# Fitting a nanobody to a Micromonosporaceae restriction endonuclease

A phenylalanine sits on a helix of this target, with an aspartate and an arginine nearby and a β-strand alongside. The protein is a restriction endonuclease from Micromonosporaceae, possibly just one domain of it, and the binder is a nanobody. All structures and binding changes here are a computational model's predictions, not observations.

Target sequence: MPAGSRGDRQVFVYRFDFGGGEREVVSLLESDWAFRHGLRADGILGSVRAGANPDDLGPADVEENDVFVRLLSTVVQDNIGQSDFLRREARKQGAGYVYLIDGRTSNPGGRVPPEDILGAVEVKDGQGVAGSYRHNPRHRLLTAAGWFRLPDELESALQRRLRVRTAD

Starting nanobody: QVQLVETGGGLVQAGGSLRLSCAASGNIGNIQRTGWFRQAPGKQRELVAAISSDDDIDYADSVKGRFTISRDNTKGSVYLQMNSLKPEDTAVYYCAALVKGSARYYREYWGRGTQVTVSS

Computed backbone of the complex, before any changes:
Amino acid sequence: MPAGSRGDRQVFVYRFDFGGGEREVVSLLESDWAFRHGLRADGILGSVRAGANPDDLGPADVEENDVFVRLLSTVVQDNIGQSDFLRREARKQGAGYVYLIDGRTSNPGGRVPPEDILGAVEVKDGQGVAGSYRHNPRHRLLTAAGWFRLPDELESALQRRLRVRTAD
Amino acid sequence: QVQLVETGGGLVQAGGSLRLSCAASGNIGNIQRTGWFRQAPGKQRELVAAISSDDDIDYADSVKGRFTISRDNTKGSVYLQMNSLKPEDTAVYYCAALVKGSARYYREYWGRGTQVTVSS
């Protein structure tokens, strides 16, 4: 998906047929990258339940992968302090907490469902407090409103982090 | 379903050559890429070489200039010619195929592997 798209984020489903070790998983990594490098545990959003349609996944079809959720939380923690998103929202707020609201939510200015809150940052004197980001464990990667959506700066950071190769 | 069978592994002296073959059978019309991967004891599996249906070729840096991947369009086989072999090339070599099911759905198939041992 191009940057700035308003539609569903692009995900890919992979089925590994390695004898008796079949697995069906969801990743953000496109097929050329995934084939060349394989999928690390932290590059797998979740596993797909048996019988699900890989072209039309709903929330009941995907079991979230905690390793990916921790990677996502770390990416946000490491990058939100420098984001244009936080700068703007912290100035408006002045003090208290800025909530990182999932971009898929239809009414972000109203009552936001808990599953659409990614986390929160403490704000003081119109600025985010360094190191204060806390992930919301009730956030879900996939809801009836679709896959999670991040502000562009955080999305770019996530995409880069997913492609960092680690020596074994 | 796609089945992959590797042949051509064995024991060879350093500096020698081997040719691996990967025979694919079954519903092979949607294979997007076929590749050779290797896994040495205690190491992660790594790409060695891959060839796409459009003949785009990709090599690991460690094998460039020594290994050549090719496809025989008459037989539908994919080959890995391994020259100037080093003890570091010792590994189980696997053939793998990436098959497109839909725009966003892919299957990976793997052979059982063939052992390559390079003695010093």
């Amino acid at each position: 998906m191009p940057a700035g798209s308003r539609g569903d984020r692009q995900v890919f489903v992979y089925r590994f047929d390695f004898g008796g070790g079949e697995r069906e998983v969801v990743s953000l990594l496109e097929s050329d990258w995934a084939f060349r490098h394989g999928l690390r545990a932290d590059g797998i959003l979740g596993s797909v339940r048996a019988g699900a349609n890989p072209d039309d996944l709903g929330p009941a079809d995907v079991e979230e992968n905690d390793v990916f959720v921790r990677l996502l939380s770390t990416v946000v923690q490491d990058n939100i302090g420098q984001s244009d998103f936080l700068r703007r929202e912290a100035r408006k707020q002045g003090a208290g907490y800025v909530y990182l609201i999932d971009g898929r939510t239809s009414n972000p200015g109203g009552r936001v469902p808990p599953e659409d809150i990614l986390g929160a940052v403490e704000v003081k004197d119109g600025q985010g407090v360094a190191g204060s980001y806390r992930h919301n464990p009730r956030h879900r990667l996939l809801t009836a409103a679709g896959w999670f959506r991040l502000p562009d700066e955080l999305e770019s950071a996530l995409q880069r982090r997913l492609r960092v190769r680690t020596a074994d | 379903q796609v089945q992959l069978v590797e042949t051509g592994g064995g024991l060879v002296q350093a500096g020698g050559s081997l040719r691996l073959s990967c025979a694919a059978s079954g519903n092979i019309g949607n294979i997007q890429r076929t590749g050779w991967f290797r896994q040495a004891p205690g190491k992660q599996r790594e790409l060695v070489a891959a060839i796409s249906s459009d003949d785009d070729i990709d090599y690991a840096d460690s094998v460039k200039g020594r290994f050549t991947i090719s496809r025989d369009n008459t037989k539908g086989s994919v080959y890995l010619q391994m020259n100037s072999l080093k003890p570091e090339d010792t590994a189980v070599y696997y053939c793998a195929a990436l098959v497109k099911g839909s725009a966003r759905y892919y299957r990976e198939y793997w052979g059982r592997g063939t052992q390559v041992t390079v003695s010093s």

Numbering runs sequentially along each chain, without an antibody scheme. Mutations are always in the nanobody, and each candidate was compared with the parent sequence, the best design up to that point.

## R33→V and Y106→F

R33→V in CDR1 and Y106→F in CDR3 were together predicted to be beneficial. Valine gave up arginine's salt bridge to target D32 but still packed against target F35, the helix phenylalanine, which may suit a compact hydrophobic neighbor. F106 kept tyrosine's backbone hydrogen bonds to target V13 and R15 and its packing on Y14 and S31. Neither mutation was isolated, and both entered the parent sequence.

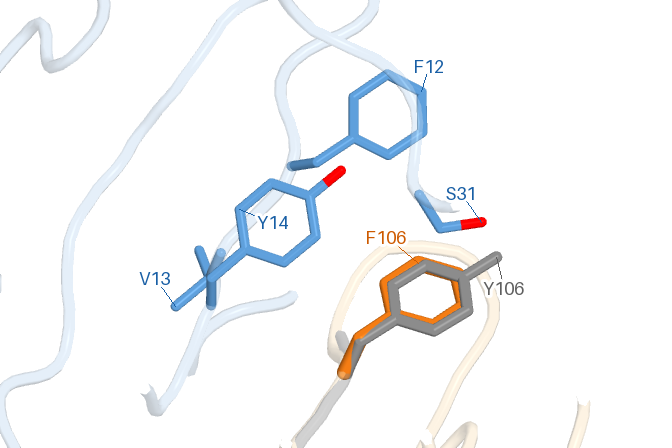
Y106→F beside target F12, V13, Y14 and S31, with the old side chain gray, the new one orange and target residues blue. Here and below, any dashes link polar atoms that lie close in one sampled model; only those that persist from model to model count as bonds in the text.

## G35→R, D58→E and Y105→E

With G35→R in CDR1, D58→E in CDR2 and Y105→E in CDR3, the model judged binding far less likely. It could not place the nanobody reliably. In the parent, G35 grazed target F35, D58 paired with target R36, and Y105 lay across target V13, R15, E24 and P54, hydrogen-bonding to E24. Arginine may have crowded the helix, or E105 may have repelled target E24.

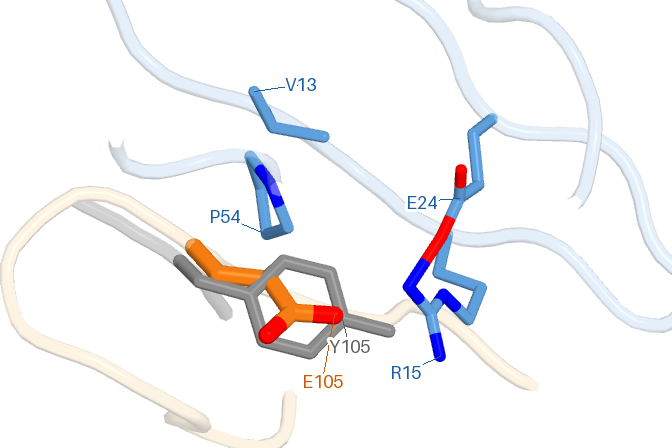
Y105→E near target V13, R15, E24 and P54.

## Y105→G and F106→I

Y105→G with F106→I was predicted to be strongly deleterious. No dependable complex emerged, plausibly because removing both rings stripped CDR3 of much of its packing surface.

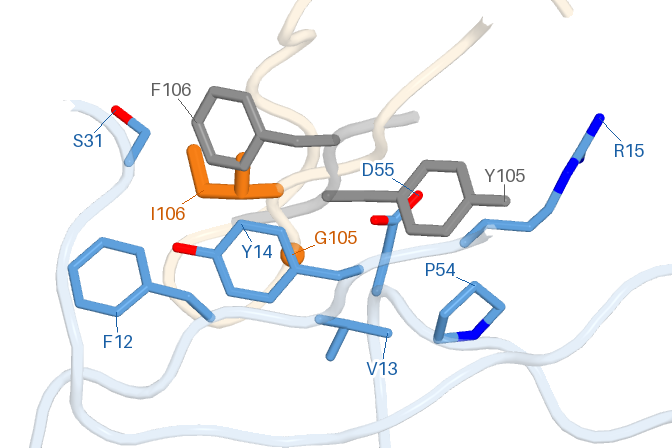
Y105→G and F106→I near target V13, Y14, R15 and P54.

## F106→A and R107→T

The CDR3 pair F106→A and R107→T made binding less likely, by the model. Alanine kept the backbone bonds but no longer reached target S31, and threonine lost arginine's salt bridge to target E22. New backbone bonds to target D17 apparently did not compensate.

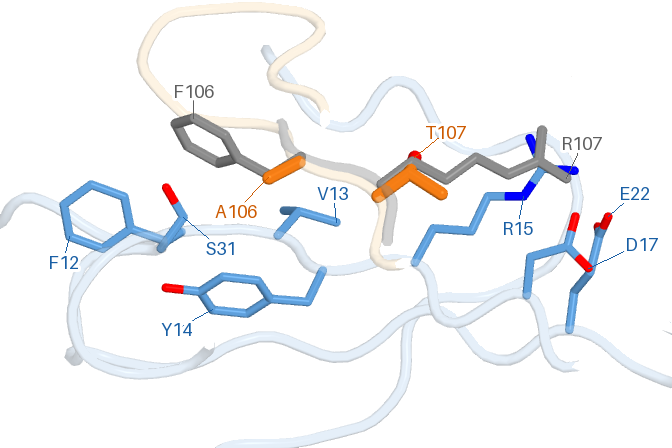
F106→A and R107→T near target Y14, R15, E22 and S31.

## Y105→F and F106→I

Combining Y105→F with F106→I was predicted to be highly deleterious. F105 held target V13 and P54 but lost R15 and E24, while I106 lost the backbone bond to target R15. Isoleucine's branching may have disturbed the strand pairing.

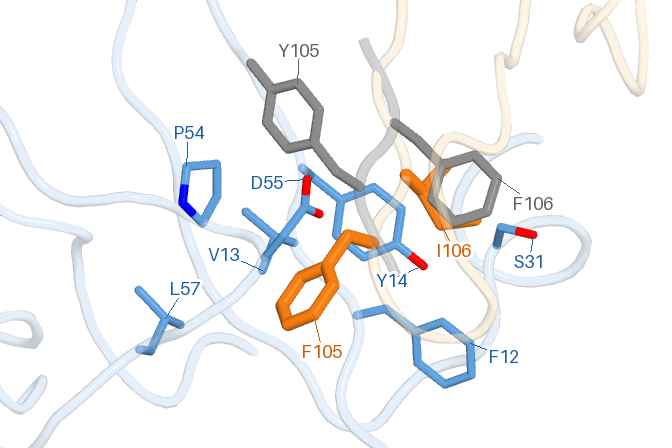
Y105→F and F106→I near target V13, Y14, S31 and P54.

## G35→I, A96→F and F106→Q

The candidate carrying G35→I, A96→F in CDR3 and F106→Q was much less likely to bind, by the model. Its placement was uncertain. The small G35 and A96 had both bordered target F35, so enlarging them may have filled that ring's space, while glutamine removed an aromatic partner for target Y14.

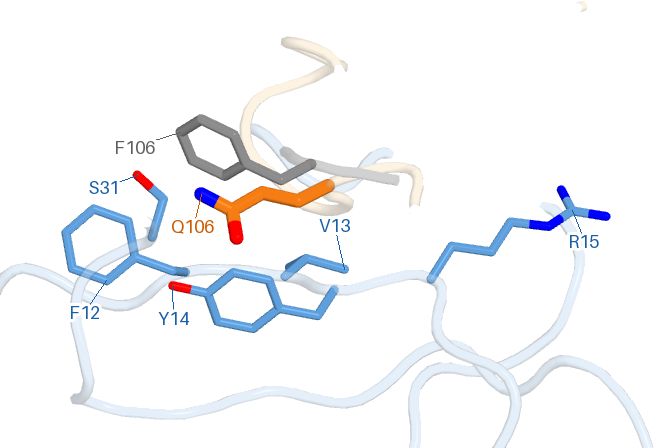
F106→Q, laid onto the parent's pose, near target V13, Y14, R15 and S31.

## S52→N, F106→Y and E108→L

The model predicted a benefit from S52→N in CDR2 together with F106→Y and E108→L in CDR3. Where serine had made no lasting contact, N52 hydrogen-bonded to target D32. L108 kept the backbone bond to target R15 and packed against F35 as well as F16, an aromatic patch that plausibly prefers leucine to a charge. Y106 matched phenylalanine's contacts, and D58 lost its salt bridge to target R36. The three mutations, whose effects could not be separated, formed the new parent sequence.

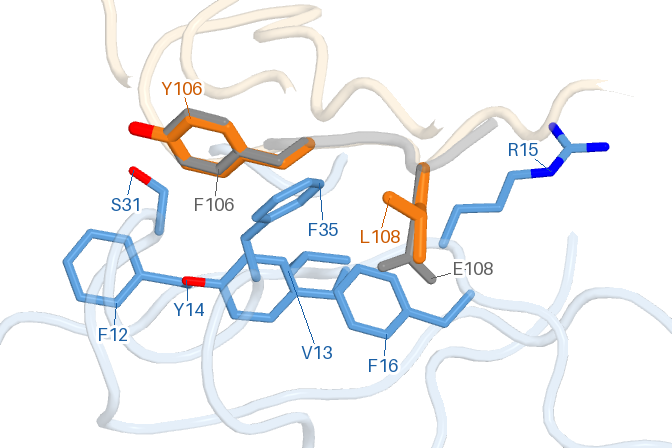
F106→Y and E108→L near target Y14, R15, F16 and F35.

## D58→Y, Y106→F and R107→F

D58→Y, Y106→F and R107→F were collectively deleterious in the prediction. Y58 still leaned on target R36 and F106 preserved tyrosine's contacts, but F107 could not form the salt bridge to target E22. That loss may have mattered, as may the vanished backbone bond between nanobody D56 and target R36.

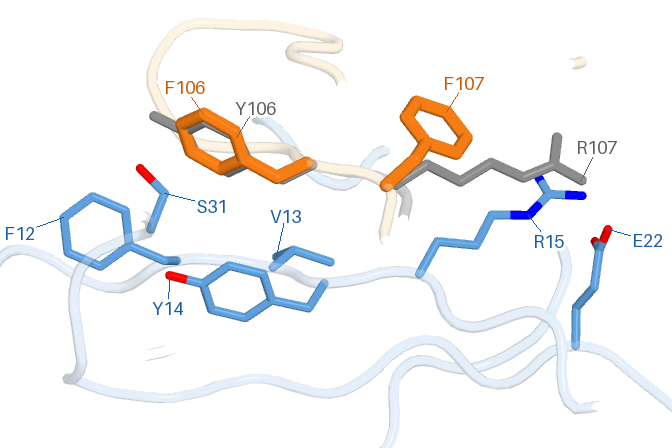
Y106→F and R107→F near target Y14, R15, E22 and S31.

## I57→F, Y105→F and L108→F

Binding became far less likely, by the model, with I57→F in CDR2, Y105→F and L108→F. Position 57 lost its faint touch on target R36, and F105 kept its packing without the hydrogen bond to target E24. F108 gained contacts, including target Y14, while nanobody L98 lost Y14 and F16. The larger ring may have displaced its neighbor.

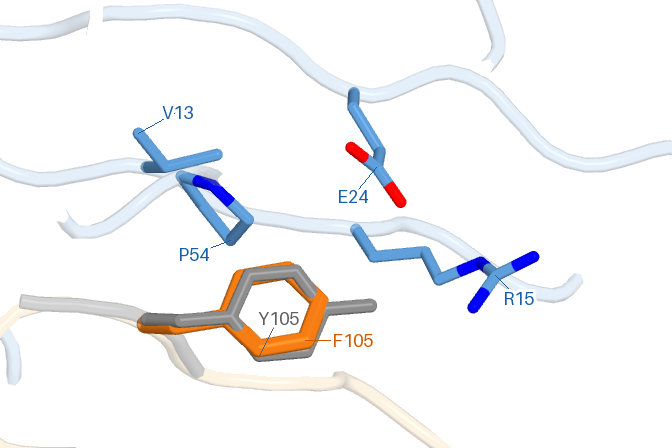
Y105→F near target V13, R15, E24 and P54.

## I57→P and S102→D

I57→P plus S102→D in CDR3 was predicted to be severely deleterious. The model found no convincing arrangement. S102 had hydrogen-bonded to target D55, which an aspartate would probably repel, and proline may also have distorted CDR2.

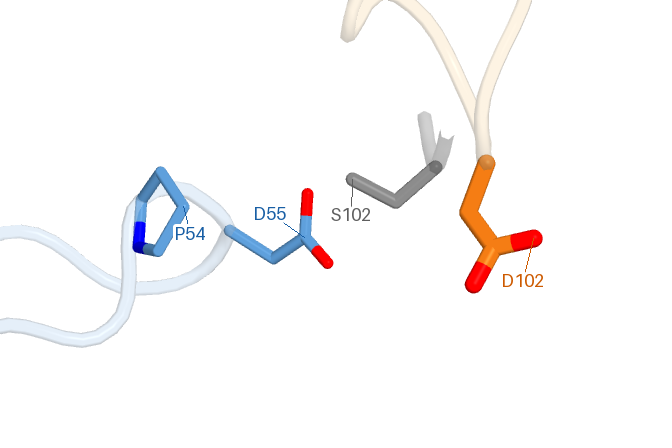
S102→D near target P54 and D55.

## L98→M, A103→P and R107→K

The CDR3 mutations L98→M, A103→P and R107→K were predicted to be neutral. Methionine stayed against target Y14, F16 and F35, trading S31 for A34. Proline sat more closely on target D55 than alanine had, and lysine kept the salt bridge to target E22. The chemistry changed little, and the parent sequence stayed.

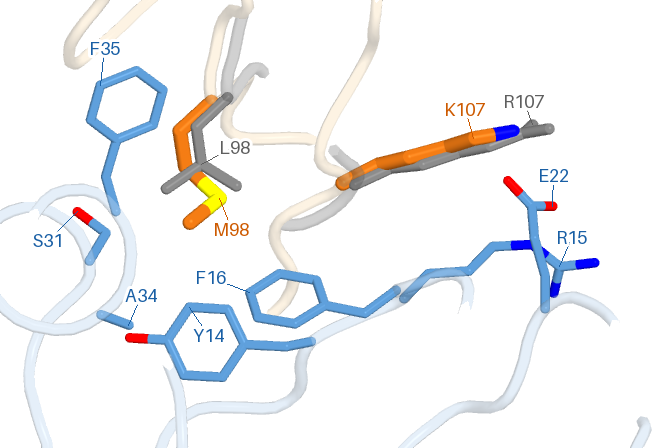
L98→M and R107→K near target Y14, F16, E22 and F35.

## K100→R, A103→P and R107→K

By the model, K100→R in CDR3 with A103→P and R107→K left binding about as likely as before. Neither residue at 100 held the target steadily, and P103 again met target D55. K107 lacked the salt bridge to target E22 this time, suggesting that the bridge is not essential.

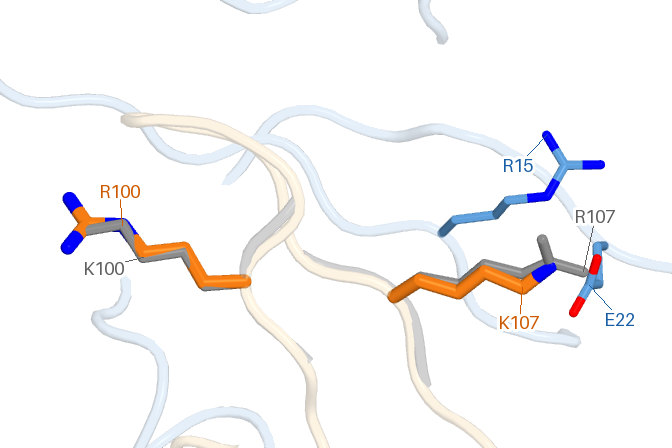
K100→R and R107→K, with target R15 and E22.

## A103→I, R104→L and Y105→F

A neutral prediction followed A103→I, R104→L and Y105→F, all in CDR3. L104 kept arginine's backbone-mediated bonds to target V13 and D55, and both I103 and L104 packed on D55. F105 retained tyrosine's packing but not its hydrogen bond to target E24. Either the hydroxyl was dispensable or the added contacts offset its loss.

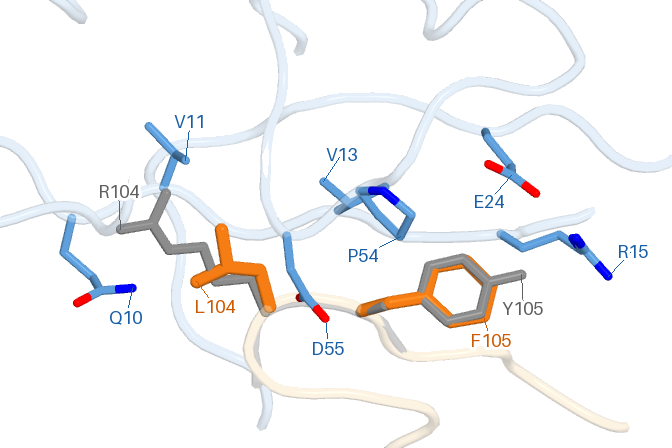
R104→L and Y105→F near target V13, E24, P54 and D55.

## R104→E and Y105→R

R104→E with Y105→R was predicted to be deleterious. E104 still paired with target V13 but lost the bond to D55, perhaps through repulsion. R105 reached only target V13 and P54, forming no salt bridge with E24 despite their opposite charges.

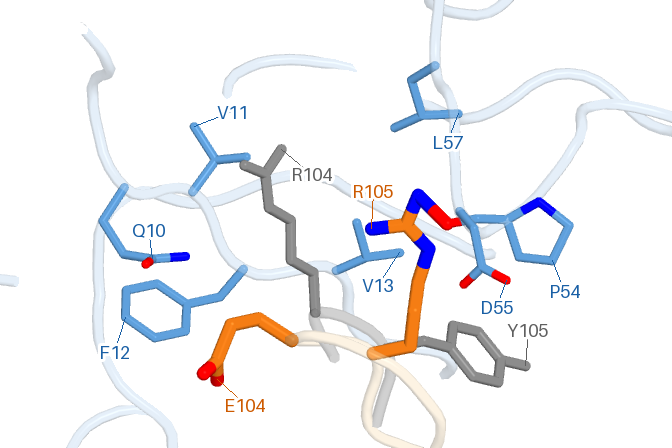
R104→E and Y105→R near target F12, V13, P54 and D55.

## V33→I, Y105→D and R107→Y

The model rated the candidate with V33→I, Y105→D and R107→Y far less likely to bind. Isoleucine reproduced valine's packing on target D32 and F35. D105 lost the packing on target R15 and E24 and set a negative charge near E24, a plausible cause. Y107 also gave up the salt bridge to target E22.

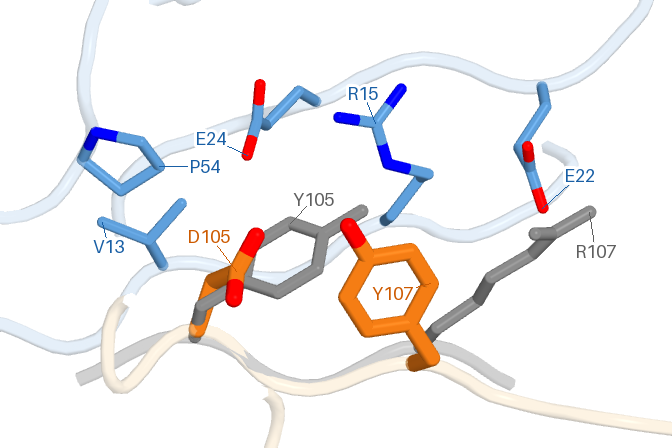
Y105→D and R107→Y near target R15, E22, E24 and P54.

## V33→L and L98→N

Together, V33→L and L98→N were predicted to be strongly deleterious. L33 touched the same target residues as valine. N98 gained a hydrogen bond to the backbone of target S31 but lost Y14 and F16, suggesting that a polar amide suits this aromatic cluster poorly.

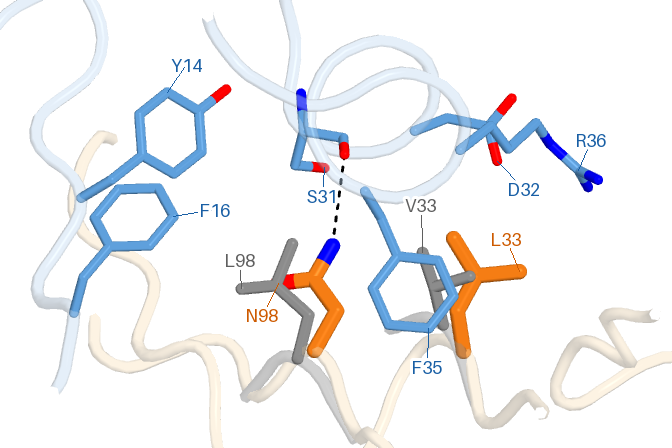
V33→L and L98→N near target Y14, F16, S31 and F35.

## G35→M, S102→H and L108→Y

G35→M, S102→H and L108→Y left the nanobody much less likely to bind, by the model. Without a trustworthy structure, the cause stayed open. Methionine and tyrosine both added bulk beside target F35, and histidine may not have reproduced serine's bond to target D55.

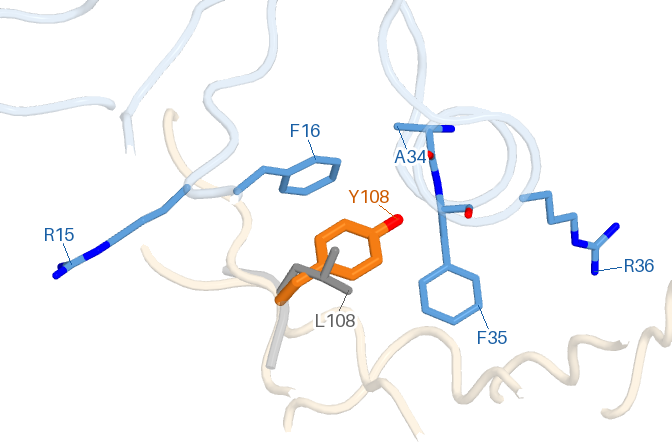
L108→Y, laid onto the parent's pose, near target R15, F16, A34 and F35.

## What this target wants

The best design differed from the start by R33→V, S52→N and E108→L. It was far more likely to bind, by the model, and its interface was predicted with confidence.

Final nanobody: QVQLVETGGGLVQAGGSLRLSCAASGNIGNIQVTGWFRQAPGKQRELVAAINSDDDIDYADSVKGRFTISRDNTKGSVYLQMNSLKPEDTAVYYCAALVKGSARYYRLYWGRGTQVTVSS

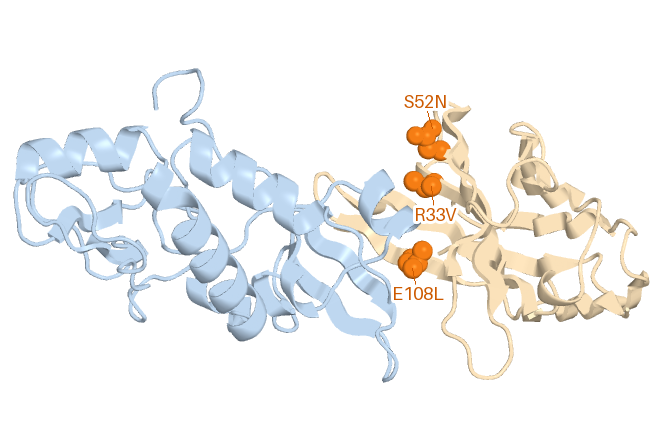
The final complex, with the target pale blue, the nanobody pale orange and side chains that differ from the start as orange spheres.

The predictions favor a CDR3 whose backbone pairs with the target strand at V13 and R15, through nanobody positions 104, 106 and 108. They favor aromatic rings at 105, over target V13, R15, E24 and P54, and at 106, against target Y14 and S31.

Around target F35, they favor moderately sized hydrophobic side chains: valine at 33, leucine or methionine at 98, and leucine at 108, supported by nanobody F37, A50 and A96. At the polar rim, the preferred design offered N52 to target D32, S102 to target D55, and a positive charge at 107 near target E22.

The predictions argue against enlarging nanobody G35 or A96, placing a ring at 108 or a polar residue at 98, removing the rings at 105 and 106, and bringing acids near target E24 or D55. Because mutations always came in groups, each of these preferences remains an inference.